# Designing a minibinder for a HicB-like antitoxin protein

The target is the HicB-like antitoxin of toxin-antitoxin system domain-containing protein from Nitrososphaera viennensis.

Target sequence: MALYNFTIKIEYEDGWYSVQCAELPGAVSQGKTLDEAMANIKEAIEGYIEAFPQEFQKVRSKVQVKNKVLEQKTVIEISSA

Starting binder: QNSFSNRKNRFVFRFPLKSGGLLQLEFDAKNYSPEEIVKEILREYKKHEPNASEEEIKRAEKYAKRQVYKFFQ

Structure prediction before any mutation:
């Protein structure tokens, strides 16, 4: 299991959100709400990686979450200040 | 048209080329059925990727269908 952090470009025009993965620019989607557009681009990225795995390999090291220390910090709740 | 322009009557589909870069296809969606668009996407994919395996073609087709049907929903 590995985690990947993709950058999403977001545009809003004429009542629609348009979204694109910056690292996989062929992956695009849209939605009437931002939540819908973000769910749709996640699906598009998953499908794109499945269809074109070589494109993902080209950017894998750039987008992979590599530091277990950072992941542990995310799971450990911040004590009250 | 660099705003991801996948809206209303304009459907844009992109696929990567093994040689590098993207091939972009644009369709006037009111003139084509979803099935016609998928067929044309696959025709262009096979033309530009003549060495694609049967599995690569199936995966590209699956992705194309998902994108087209989401646009036409």
């Amino acid at each position: 299991m590995a985690l990947y952090n993709f950058t999403i470009k977001i545009e809003y025009e004429d009542g629609w959100y348009s979204v694109q993965c910056a690292e996989l620019p062929g992956a695009v989607s849209q939605g009437k709400t931002l939540d819908e557009a973000m769910a749709n681009i996640k699906e598009a990225i998953e499908g794109y990686i499945e269809a074109f795995p070589q494109e993902f390999q080209k950017v894998r090291s750039k987008v992979q979450v590599k530091n277990k220390v950072l992941e542990q910090k995310t799971v450990i709740e911040i004590s009250s200040a | 048209q660099n705003s991801f322009s996948n809206r209303k009557n304009r459907f844009v589909f992109r696929f990567p080329l093994k040689s590098g870069g993207l091939l972009q296809l644009e369709f006037d969606a009111k003139n084509y059925s979803p099935e016609e668009i998928v067929k044309e996407i696959l025709r262009e994919y096979k033309k530009h990727e003549p060495n694609a395996s049967e599995e690569e073609i199936k995966r590209a087709e699956k992705y194309a269908k998902r994108q087209v049907y989401k646009f036409f929903q």

The structures and binding effects described here are computed, so they are presumably sensible estimates, but none has been measured.

## The N-terminal loop, first strand and second helix

What does N6Y+A60D do, in the binder's N-terminal loop and second helix?

Prediction: It is expected to reduce affinity greatly relative to the starting design, the first parent. Binder Asn6 hydrogen-bonds to target Gln30, and binder Ala60 rests against target Phe52, but the variant cannot be placed reliably. A carboxylate beside an aromatic ring may be costly, as may tyrosine's bulk.

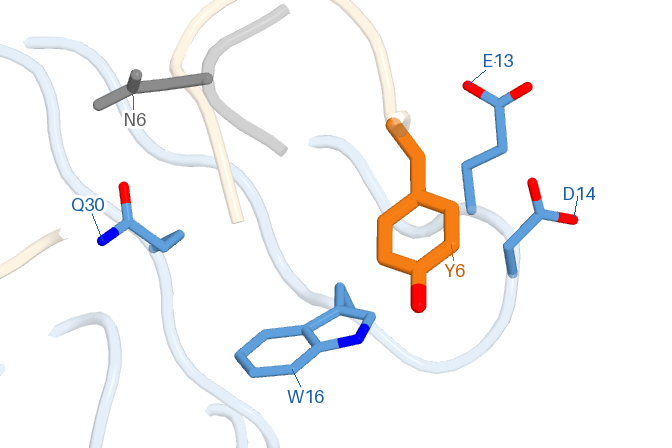
N6Y overlaid on the parent's pose near target Trp16 and Gln30, with the old side chain gray, the new one orange and target residues blue. Only one of the repeated predictions is pictured each time, with dashes for its possible hydrogen bonds; the text goes by what most predictions agree on, which may be fewer bonds.

How does L17F+R59Y fare, in the first strand and second helix?

Prediction: The pair is predicted to destabilize the complex severely, leaving no dependable binding mode. In the parent, Leu17 has no consistent target contact and Arg59 lies against target Ala51. Either new ring could be at fault.

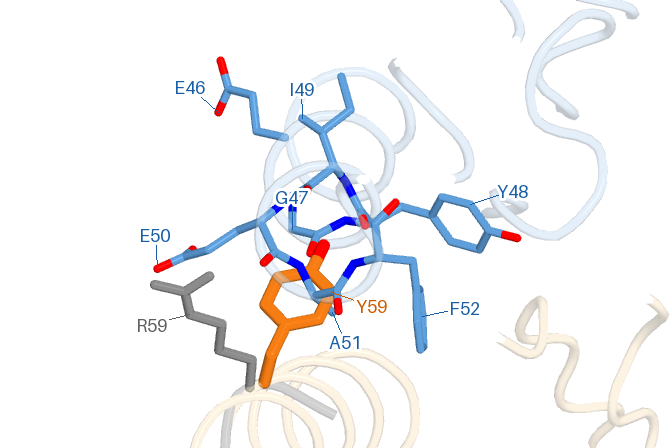
R59Y overlaid on the parent's pose, near target Glu50, Ala51 and Phe52.

What about P16I+F71L, in the same strand and helix?

Prediction: Binding is predicted to weaken sharply. The parent's Pro16 nestles among target Tyr48, Phe52 and Glu55, while its Phe71 grazes target Gln30. The variant's position is uncertain. Proline's compact ring may suit that aromatic patch, though neither mutation is tested alone.

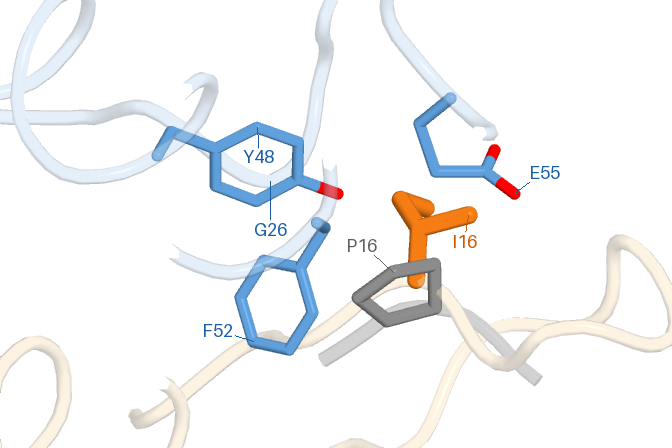
P16I superimposed on the parent's pose, with target Tyr48, Phe52 and Glu55.

What happens with R7L+K8P in the loop?

Prediction: This variant is expected to enhance affinity greatly, and it becomes the parent. Binder Arg7 leans on target Trp16, which Leu7 only brushes, but Pro8 settles against target Trp16 and Gln30, where Lys8 had no steady partner.

The binder shifts, forming hydrogen bonds from its Arg10 backbone to target Gln30 and from its Gln67 to target Glu43. Its Arg66 gains a salt bridge to that glutamate, while its Lys70 loses a hydrogen bond to target Asn40. Proline may stiffen the loop and offer the tryptophan a nonpolar face, but the gain belongs to the pair.

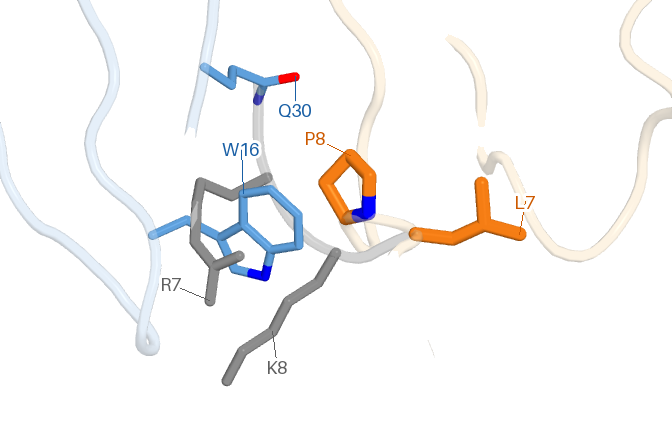
R7L+K8P beside target Trp16 and Gln30, with the old binder laid onto the new pose.

What follows from R14K+R66L, in the first strand and second helix?

Prediction: These mutations are predicted to weaken binding. Binder Lys14 still meets target Gly26 and Val28 but lacks arginine's hydrogen bond to the target's Pro25 backbone. Binder Leu66 touches target Glu43, giving up salt bridges to it and Glu50. The parent's newly acquired hydrogen bonds also go, and fresh ones from binder Tyr63 and Gln67 to the target backbone apparently do not compensate.

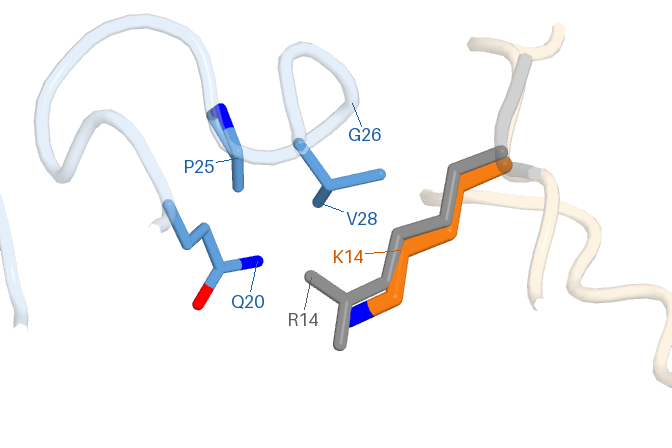
R14K with target Pro25, Gly26 and Val28.

How does the second helix respond to Y63K+K70R?

Prediction: The variant is expected to reduce affinity drastically, and no reliable arrangement emerges. Binder Tyr63 normally fills a patch of target Ala44, Gly47, Tyr48, Ala51 and Phe52, while binder Lys70 engages target Asn40 and Glu43. Arginine preserves the charge at position 70, so lysine in the largely nonpolar patch is the likelier problem.

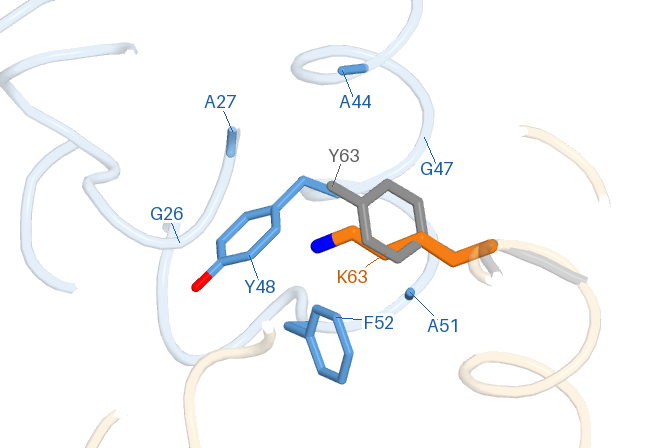
Y63K overlaid on the parent's pose, among target Ala44, Gly47, Tyr48, Ala51 and Phe52.

What is the effect of N6M+R66Q, in the loop and second helix?

Prediction: The pair is predicted to stabilize the complex and is carried forward. The parent's Asn6 only skims target Trp16 and Lys32, whereas Met6 lies across target Val28, Ser29 and Gln30, its backbone hydrogen-bonding to target Ser18. Binder Gln66 trades arginine's salt bridges for contact with target Glu43 and a hydrogen bond to that residue's backbone.

Binder Phe4 also picks up target Glu11, Ser18 and Val19, although binder Pro8 and Arg10 release target Gln30 and binder Gln67 loses its hydrogen bond. Closer packing along the target's strands plausibly outweighs these losses, but neither mutation can be credited separately.

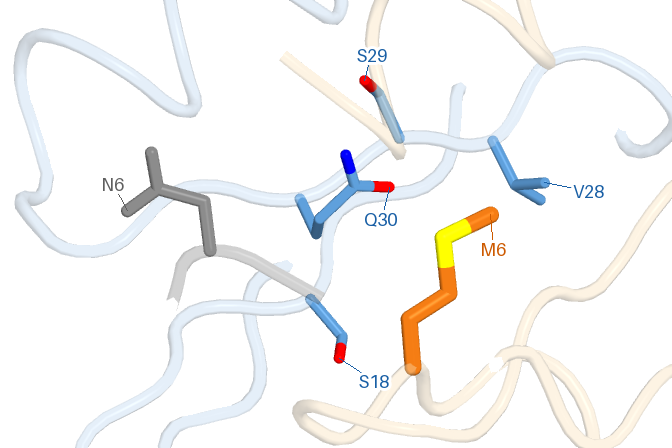
N6M with target Ser18, Val28, Ser29 and Gln30, the old binder laid onto the new pose.

What if L7R restores the loop's original arginine?

Prediction: Affinity is expected to stay about the same, so the parent keeps Leu7. Leucine rests against target Glu13, while arginine forms salt bridges with target Glu13 and Asp14. Such pairings may barely repay the cost of shedding water. The result hints that K8P mattered more than R7L earlier, albeit in a different parent.

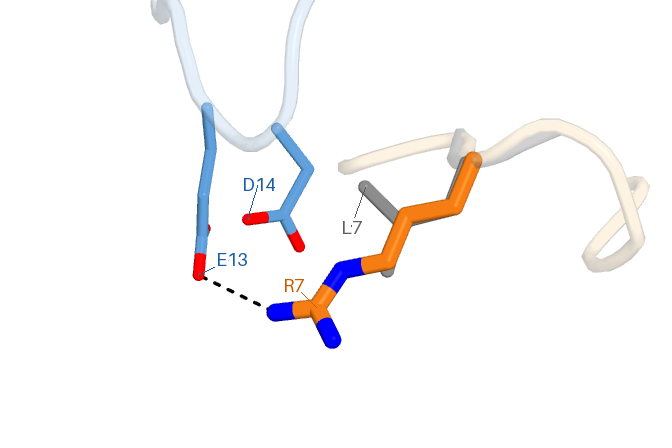
L7R beside target Glu13 and Asp14.

## Polar and aromatic positions on the strand and helix

What comes of R14E+K70L, in the first strand and second helix?

Prediction: The combination is predicted to weaken binding severely, with no trustworthy placement. It removes the side chains that link binder Arg14 to the target's Pro25 backbone and binder Lys70 to target Glu43. Glutamate cannot donate that hydrogen bond and leucine cannot form a salt bridge, so both may contribute.

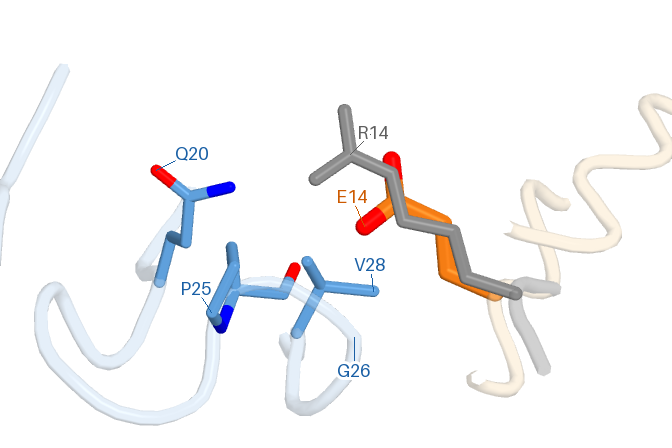
R14E superimposed on the parent's pose, near target Pro25, Gly26 and Val28.

How does R59K+Y63H, within the second helix, compare?

Prediction: It is predicted to destabilize the complex greatly, and its contacts cannot be assigned. The parent's Arg59 and Tyr63 both touch target Ala51, with the tyrosine also covering the surrounding patch. Histidine may be too small and polar for that role, though the lysine could matter too.

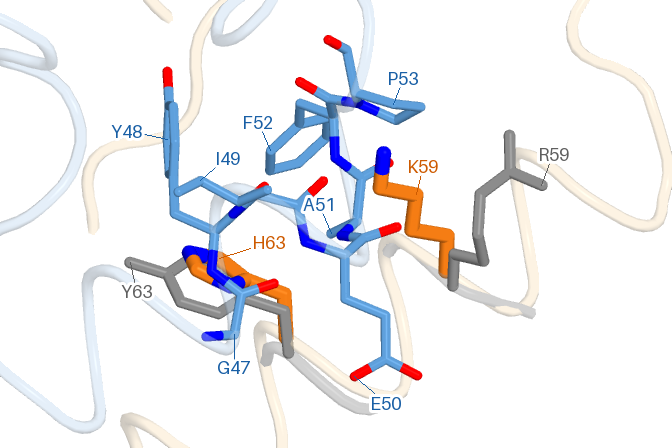
R59K+Y63H overlaid on the parent's pose, with target Tyr48, Glu50, Ala51 and Phe52.

And Q67E alone, one helical turn further along?

Prediction: This mutation is expected to reduce affinity sharply, leaving the pose unresolved. Binder Gln67 makes only glancing contact with target Val28 and Ala44, which does not explain so large an effect. Repulsion from nearby target Glu43 is one possibility.

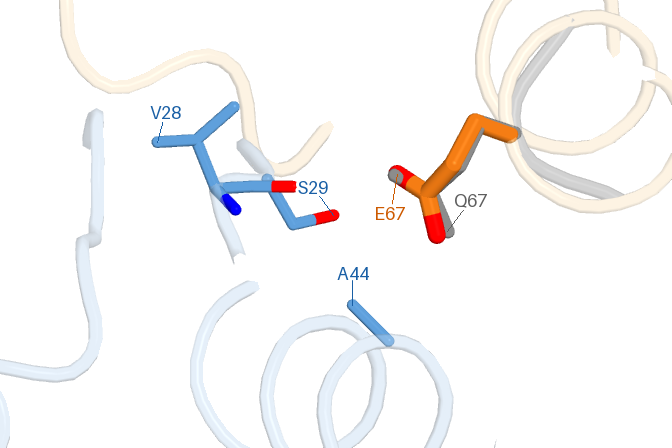
Q67E laid onto the parent's pose, near target Val28, Ser29 and Ala44.

## The loop beside the target's strands

What does S5V do in the loop?

Prediction: It is predicted to strengthen binding and joins the parent. Binder Ser5 hydrogen-bonds to target Glu11, whereas Val5 packs against it. Valine favors an extended backbone, which may suit a loop running beside a strand, and an exposed hydrogen bond may be cheap to lose.

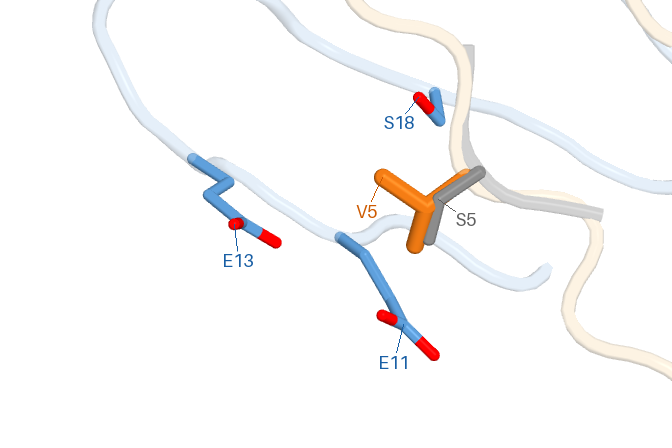
S5V with target Glu11, Glu13 and Ser18.

## Where helix meets helix

What happens with Y63M in the second helix?

Prediction: Methionine is predicted to destabilize the complex severely, and the binder has no well-defined position. Although nonpolar, it lacks the broad ring that binder Tyr63 sets against target Gly47, Tyr48, Phe52 and their neighbors. Together with the lysine and histidine variants, this suggests that the patch favors tyrosine's size and shape.

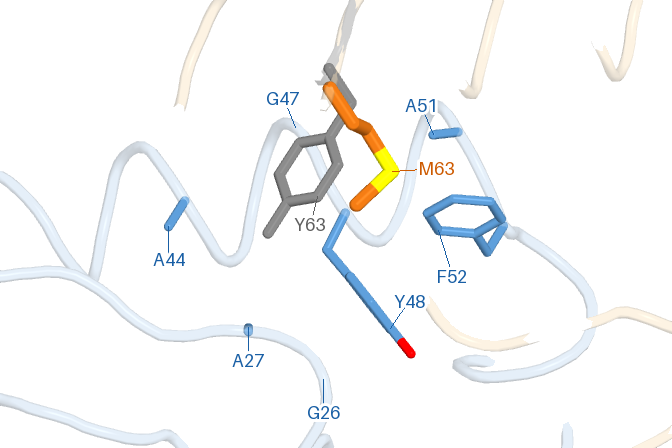
Y63M overlaid on the parent's pose, among target Ala44, Gly47, Tyr48, Ala51 and Phe52.

How does R59I fare, a turn earlier?

Prediction: It is expected to reduce affinity greatly, with no convincing pose. Binder Arg59's modest contact with target Ala51 does not account for this. Its reach and charge near target Glu50 may matter, although the earlier variant with lysine here kept the charge and also did poorly, alongside Y63H.

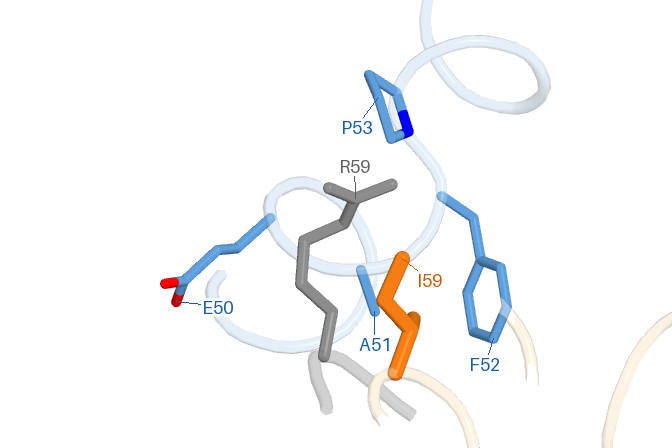
R59I near target Glu50, Ala51 and Phe52.

What does K70R do by itself, near the end of this helix?

Prediction: Binding is predicted to be essentially unchanged, and the parent retains Lys70. Either side chain lies against target Asn40 and forms a salt bridge with target Glu43, so either positive group seems adequate. This points further toward Y63K as the damaging half of Y63K+K70R.

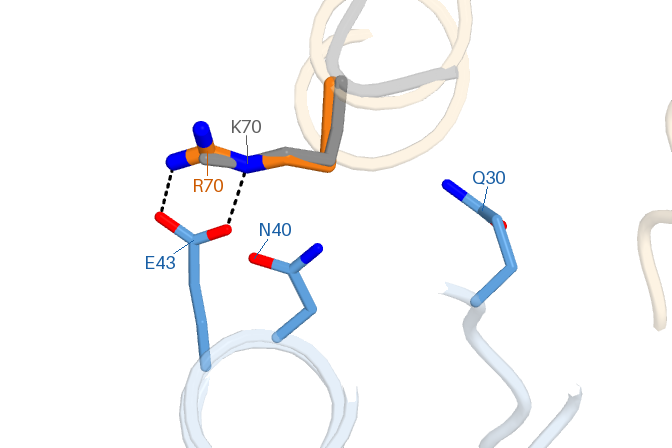
K70R with target Gln30, Asn40 and Glu43.

## Packing around the loop and first strand

What is the effect of F4Q+F15E, in the loop and first strand?

Prediction: The pair is predicted to weaken binding drastically, and the variant cannot be positioned with confidence. Binder Phe4 spans target Glu11, Ser18, Val19, Gln20 and Val28, while binder Phe15 just reaches target Phe52. Losing the first ring probably costs packing, and a charge replacing the second might disturb the binder's own fold.

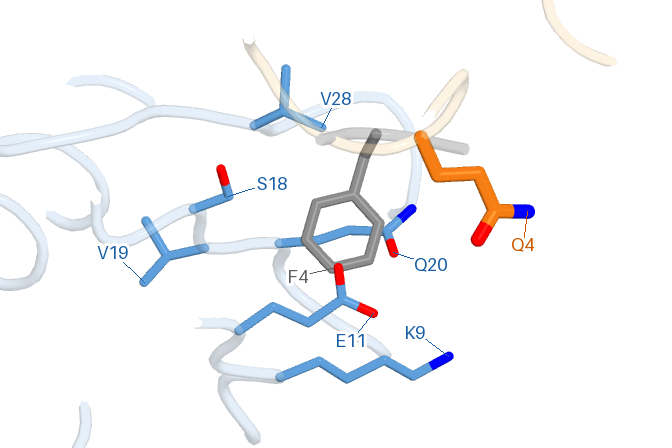
F4Q among target Glu11, Ser18, Val19, Gln20 and Val28.

What about P8F in the loop?

Prediction: This variant is expected to reduce affinity. Binder Pro8 sits against target Trp16, but the larger phenylalanine hardly meets it, and binder Val5 loses contact with target Glu11. Proline's constrained backbone may therefore help to position the rest of the loop.

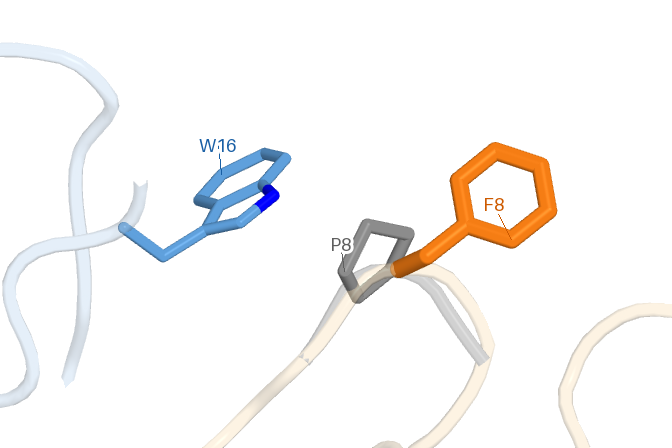
P8F beside target Trp16.

What follows from R14S+A60L, in the first strand and second helix?

Prediction: These mutations are predicted to destabilize the complex greatly. Binder Ser14 loses arginine's hydrogen bond to the target's Pro25 backbone and only grazes target Gly26. Binder Leu60 touches target Phe52 less than alanine does. The binder shifts, and its Tyr63 leaves target Ala44. Serine may be too short, leucine too bulky, or both.

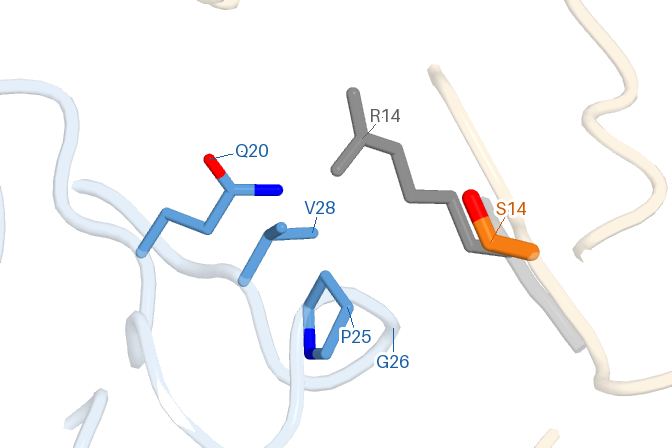
R14S with target Pro25, Gly26 and Val28.

## The whole interface

The best design carries S5V+N6M+R7L+K8P+R66Q. Its interface is modelled with confidence, and it is predicted to bind far more strongly than the starting design.

Final binder: QNSFVMLPNRFVFRFPLKSGGLLQLEFDAKNYSPEEIVKEILREYKKHEPNASEEEIKRAEKYAKQQVYKFFQ

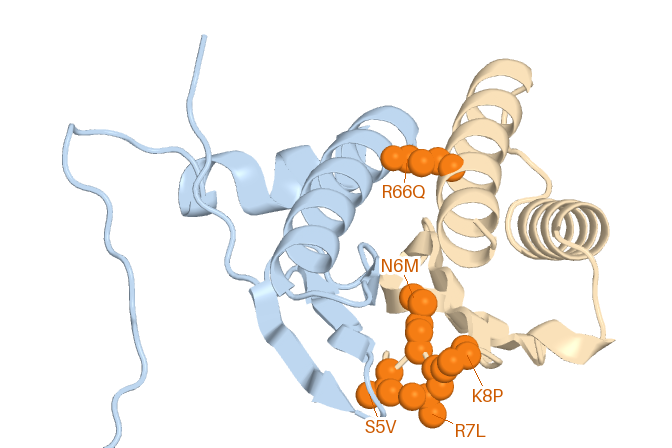
The final complex, with the target pale blue, the binder pale orange and side chains that differ from the start as orange spheres.

What does this target want from a binder?

Along the target's strands, the predictions favor a nonpolar binder loop: Phe4 and Met6 spread over the sheet, Val5 beside target Glu11, and a compact Pro8 against target Trp16. Binder position 7 accepts leucine or arginine. In the binder's first strand, they favor Arg14 reaching the target's Pro25 backbone and Pro16 against target Tyr48 and Phe52, though that evidence comes from paired mutations.

On the binder's second helix, they favor Tyr63 in the nonpolar patch, flanked by Arg59 and probably a small residue at 60. Glutamine serves at 66 and 67, and either lysine or arginine at 70 pairs with target Glu43. The predictions argue against replacing binder Tyr63 or Arg59, placing a negative charge at 67, or putting a bulky ring at 8, and they suggest that extra salt bridges alone need not enhance affinity.